User: The target is a DUF3782 domain-containing protein from Thermoprotei.

Target sequence: MTTSLTREEKEKFIRALEEDREFRYMLMGLLGYREILDRIIKLEERFVKLEERQQKLEERQQKLEERFAELEERFAKLEERQQRLEEELVRVRRLAELNRRDIGAITESLYSRWVWEDLREEFKSRGVVVVRRIRNYVVNGEEVDLLIETEDKIYVVEVKIQPNHHDIDDLLRKASIIKERLGKEAIPILAGVWIGDEVLEYARNKKVEVMIY

Starting minibinder: SDDDDDEERRQQIAILLHIIENLVRGLEKGIVDNDELRSNGAILLRNLAELYPGTPVGEFLRAFQEQAAAASDDEIDEIREQLQELVDALRRAQ

Reply: Every structure and binding outcome here is computed, not measured in an experiment.

User: What happens with Ile31Val and Leu44Lys in the binder?

Reply: Loop residue Ile31 rests against target Arg113, Trp114 and Glu117, with a backbone hydrogen bond to Arg113. Leu44, in helix 2, touches target Ile106. Predicted binding is greatly reduced, and no reliable pose emerges. Shortening the loop side chain or putting charge beside a hydrophobic residue could each be responsible.

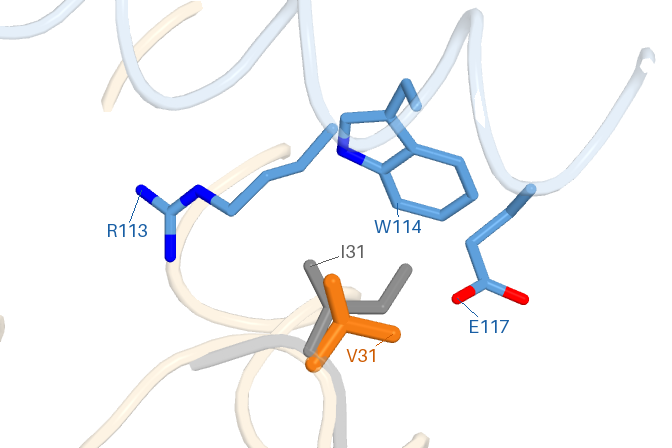
Ile31Val overlaid on the parent's pose near target Arg113, Trp114 and Glu117, with the old side chain gray, the new one orange and target residues blue. Throughout, dashed lines are the polar contacts of just the one model drawn; a bond that most other predictions lack is treated as absent in the text.

User: What about Glu7Ala with Ser39Arg?

Reply: Neither Glu7 in helix 1 nor Ser39 in helix 2 touches the target consistently. The variant comes out ahead in the prediction and becomes the parent. The new residues make no lasting contact either, so the interface doesn't explain the gain.

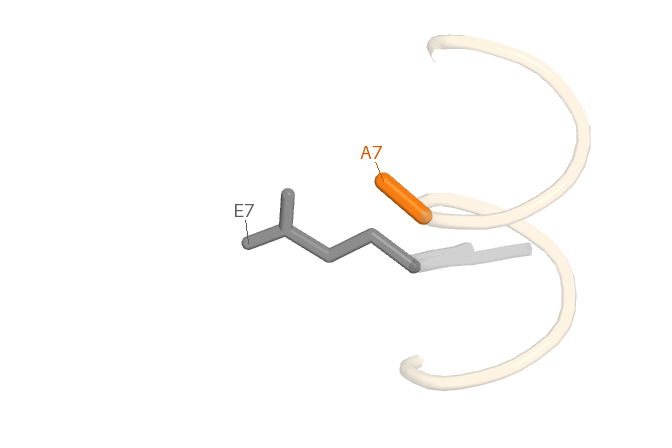
Glu7Ala, with no target residue close enough to draw.

User: And Leu61Ile?

Reply: Leu61 lies in helix 3, without stable target contact. Predicted affinity increases, and the mutation is kept. Ile61 also stays off the target, so any effect is presumably indirect, perhaps through the binder's own packing.

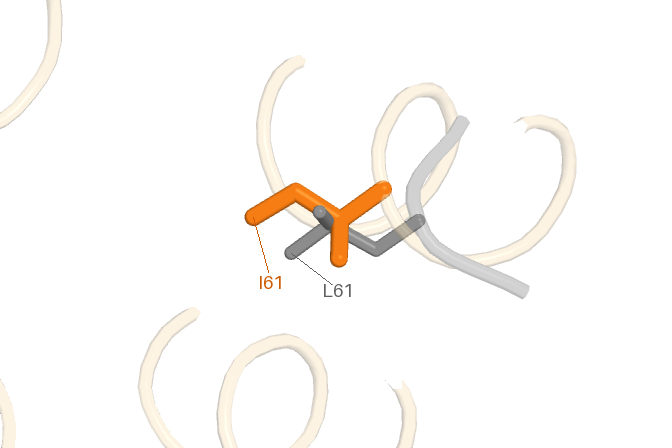
Leu61Ile, with no target residue near enough to show.

User: How do Ile15Val and Leu23Tyr fare?

Reply: Both are in helix 1. Ile15 contacts target Ile161, Gln162 and Trp194, while Leu23 grazes target Leu110. The pair is predicted to impair binding severely. Val15 loses Gln162, Tyr23 meets target Ile106 and Leu110, and binder Ile19 leaves target Val193. The smaller residue or the bulkier one may shift the helix.

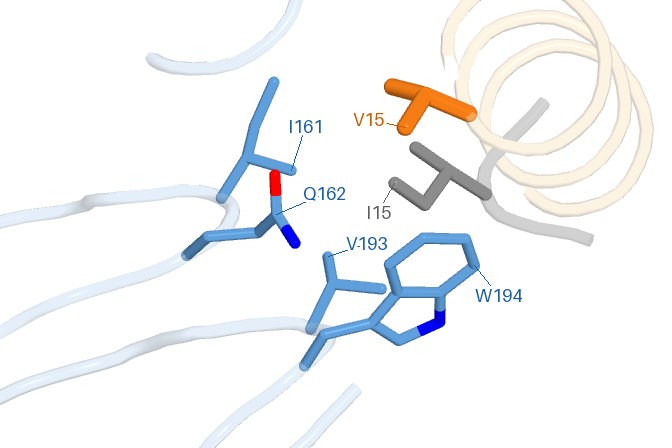
Ile15Val beside target Ile161, Gln162, Val193 and Trp194.

User: Suppose Ile15Val comes with Glu36Ala.

Reply: Alongside Ile15's packing, this alters helix 2, where Glu36 forms a salt bridge with target Arg113. Predicted affinity decreases sharply, leaving no trustworthy pose. Alanine cannot pair with arginine, and valine offers less hydrophobic surface, so both may contribute.

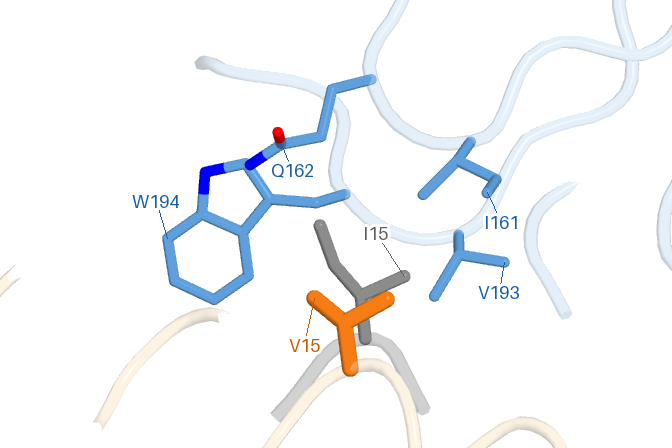
Ile15Val with target Ile161, Gln162, Val193 and Trp194.

User: What of Ala14Asn plus Glu36Leu?

Reply: Ala14, in helix 1, sits against target Trp194, and Glu36 supplies that salt bridge. This variant falls far behind in the prediction. Asn14 only brushes Trp194, and Leu36 touches Arg113 without complementing its charge. Either change could be the cost.

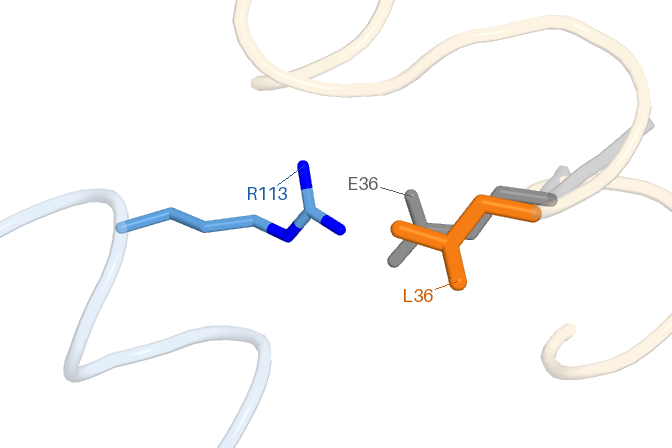
Glu36Leu next to target Arg113.

User: How about Ile15Val with Asn40Tyr?

Reply: Ile15 covers the target patch around Trp194, and Asn40 in helix 2 contacts target Ile106. Predicted binding is much reduced. Tyr40 keeps Ile106 and adds a hydrogen bond to target Ser109, but Val15 retains only Trp194. The recurring losses cast suspicion on valine here, although it never appears alone.

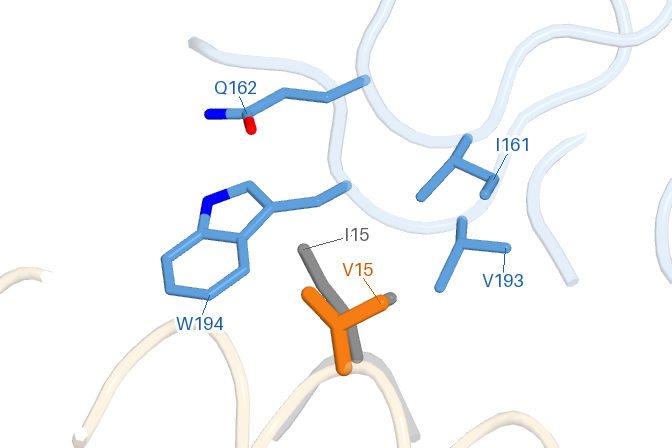
Ile15Val near target Ile161, Gln162, Val193 and Trp194.

User: What does Leu44Phe do by itself?

Reply: Leu44 lies against target Ile106. The mutation is predicted to impair binding substantially. Phe44 reaches target Ile103 as well, but binder Gln11 loses its hydrogen bond to target Gln162, and binder Ile19 leaves target Val193. The ring may be too bulky to let helix 1 settle as before.

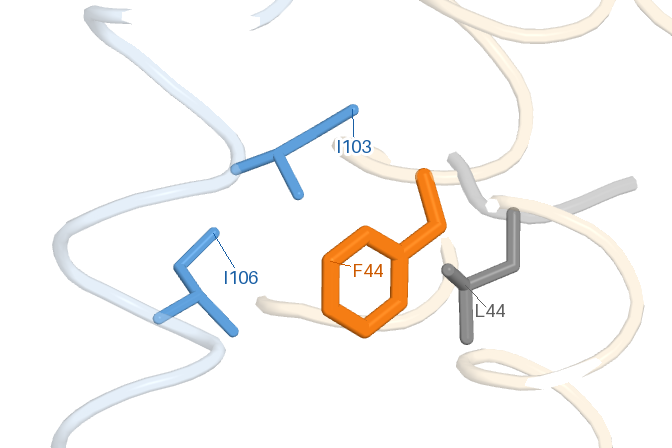
Leu44Phe beside target Ile103 and Ile106.

User: And Leu16Ile with Val32Ile?

Reply: Leu16 in helix 1 contacts target Ile103, and loop residue Val32 skims target Leu110 and Arg113. Predicted affinity decreases. Both isoleucines keep those contacts, yet hydrogen bonds from binder Gln11 to target Gln162 and binder Asn22 to target Trp114 disappear. Altered side-chain shape may nudge helix 1.

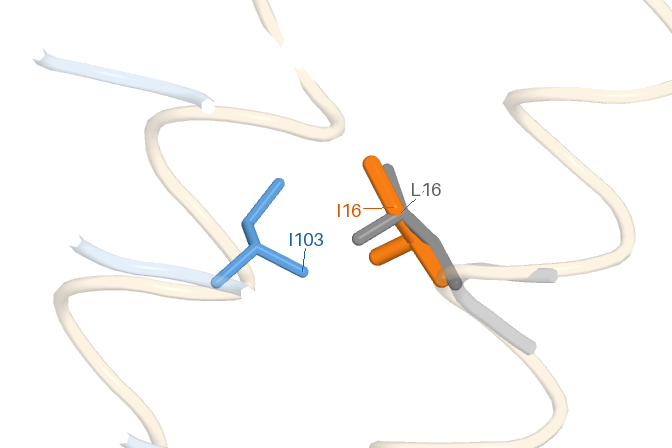
Leu16Ile next to target Ile103.

User: What if Glu36Ala is paired with Asn47Ser?

Reply: Glu36 pairs with target Arg113, and Asn47 in helix 2 touches target Asn99 and Ile103. Predicted binding is heavily reduced, with no dependable pose. Every variant replacing Glu36 fares badly in the prediction, suggesting that the salt bridge matters, though each carries another mutation.

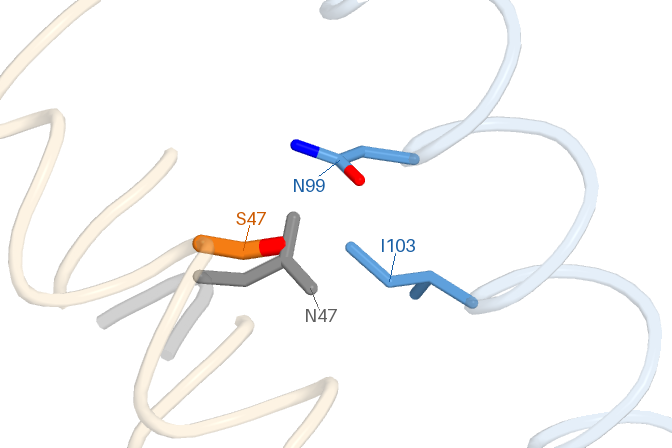
Asn47Ser near target Asn99 and Ile103.

User: How do His18Asn and Glu50Val turn out?

Reply: His18 in helix 1 contacts target Val193 and Trp194, while Glu50 in helix 2 hydrogen-bonds to target Asn99. Predicted binding is improved, making this the new parent. Asn18 keeps only Val193, Val50 has no persistent contact, and binder Ala14 leaves Trp194. However, binder Ile19 and Leu23 now pack against target Tyr111 and Leu110, respectively. Helix 1 may sit better, though neither mutation can be credited separately.

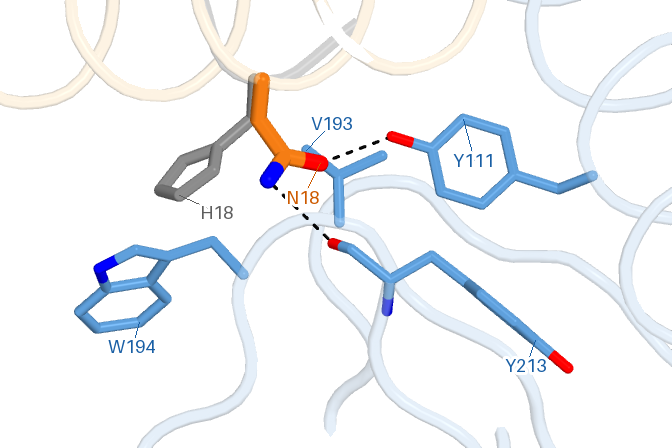
His18Asn among target Tyr111, Val193, Trp194 and Tyr213.

User: What about Ile19Met?

Reply: Ile19, in helix 1, touches target Tyr111 and Val193. The variant comes out far behind in the prediction. Met19 keeps Tyr111 but trades Val193 for target Ile103, Ile106 and Thr107, while binder Leu16 and Leu23 lose their packing on the target. The longer side chain probably displaces its neighbors.

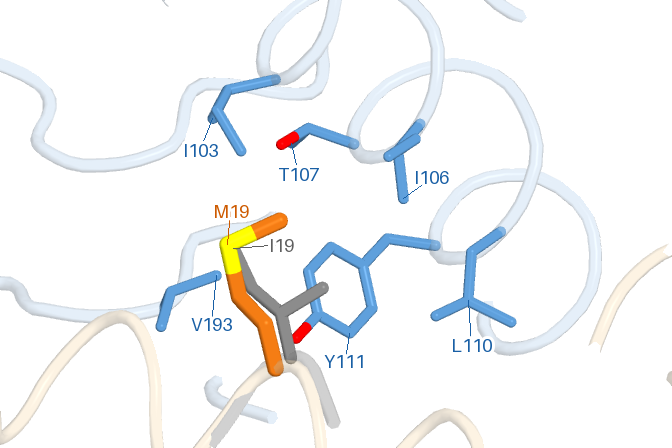
Ile19Met among target Ile103, Ile106, Thr107, Leu110, Tyr111 and Val193.

User: And Asn22Phe with Leu27His?

Reply: In helix 1, Asn22 hydrogen-bonds to target Tyr111, packs against it and Tyr213, and has a backbone hydrogen bond with target Trp114. Leu27 makes no regular contact. Predicted affinity decreases. Phe22 touches these aromatic residues but loses the Tyr111 hydrogen bond, a plausible cost. His27 stays off the target, though it could act indirectly.

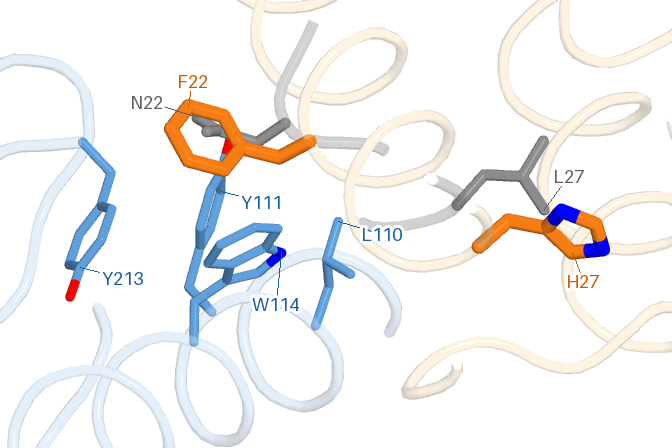
Asn22Phe and Leu27His with target Leu110, Tyr111, Trp114 and Tyr213.

User: What happens with Ile31Leu?

Reply: Ile31 lies against target Arg113, Trp114 and Glu117. Predicted binding is essentially unchanged, so the parent stays. Leu31 gives up packing on Arg113 but keeps the backbone hydrogen bond to it and the other contacts. A similarly sized hydrophobic residue apparently suffices.

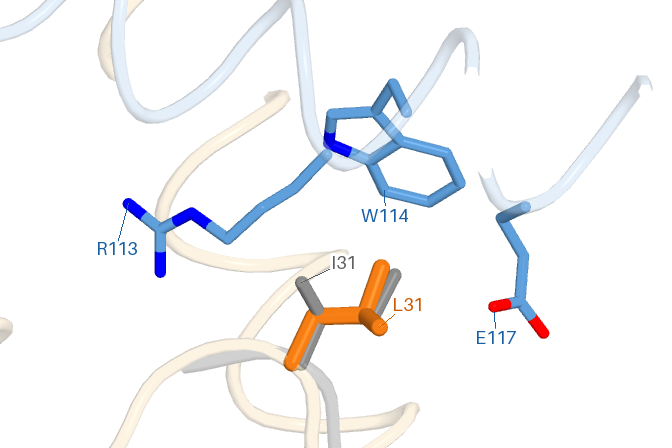
Ile31Leu beside target Arg113, Trp114 and Glu117.

User: How about Asn18Ile and Asn40Val?

Reply: Asn18 touches target Val193, and Asn40 touches target Ile106. The pair is predicted to impair binding. Both contacts survive and Ile18 adds target Trp194, but binder Ile19 and Leu23 lose target Tyr111 and Leu110. As with histidine, reaching Trp194 from position 18 may compete with that packing, though Val40 could also be responsible.

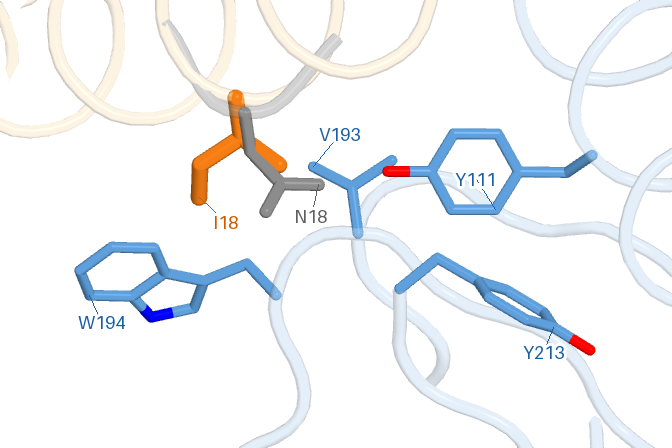
Asn18Ile among target Tyr111, Val193, Trp194 and Tyr213.

User: And Arg25Met with Asn47Tyr?

Reply: Arg25 in helix 1 lies against target Trp114, and Asn47 meets target Asn99 and Ile103. Predicted affinity decreases steeply. The replacements keep those partners, but binder Ile19 and Gln11 lose target contacts. Tyrosine's bulk may disturb the fit, or methionine may miss arginine's attraction to the aromatic ring.

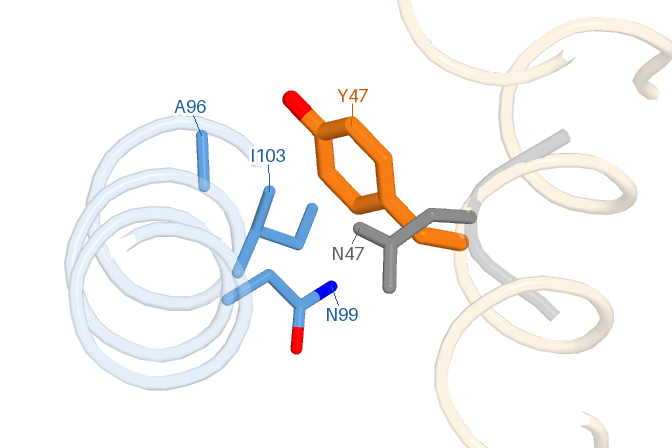
Asn47Tyr near target Ala96, Asn99 and Ile103.

User: Which design is best overall?

Reply: The one carrying Glu7Ala, His18Asn, Ser39Arg, Glu50Val and Leu61Ile. Its predicted binding is greatly improved over the start, with a confidently modelled interface.

Final sequence: SDDDDDAERRQQIAILLNIIENLVRGLEKGIVDNDELRRNGAILLRNLAVLYPGTPVGEFIRAFQEQAAAASDDEIDEIREQLQELVDALRRAQ

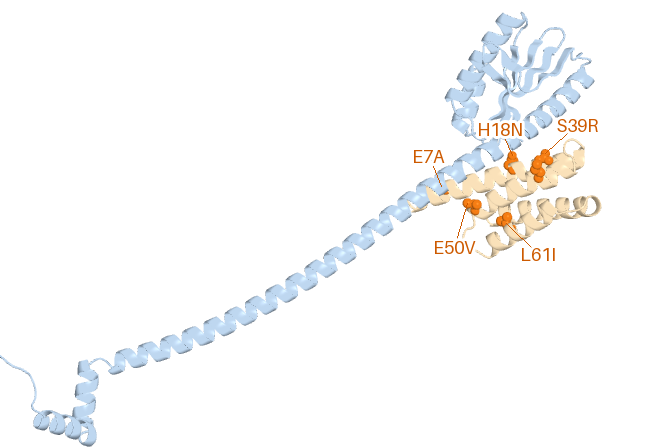
The final complex, with the target pale blue, the binder pale orange and side chains differing from the start as orange spheres.

User: What does this target want from a binder?

Reply: The predictions favor medium-sized aliphatic residues on its hydrophobic surface: binder Ile15 against target Ile161, Val193 and Trp194, Ile19 against Tyr111 and Val193, Leu16 against Ile103, Leu23 against Leu110, and Ile43 and Leu44 against Ile106. Either isoleucine or leucine suits binder position 31, beside target Trp114.

They also favor keeping binder Glu36 paired with target Arg113, Asn22 bonded to target Tyr111, Gln11 bonded to target Gln162, Arg25 on target Trp114, and compact asparagines at 18, 40 and 47, though none of these is tested alone.

The clearest things to avoid are methionine at binder position 19 and phenylalanine at 44, which each reach more target residues yet greatly reduce predicted binding. Valine at 15 and losing the charge at 36 also look risky.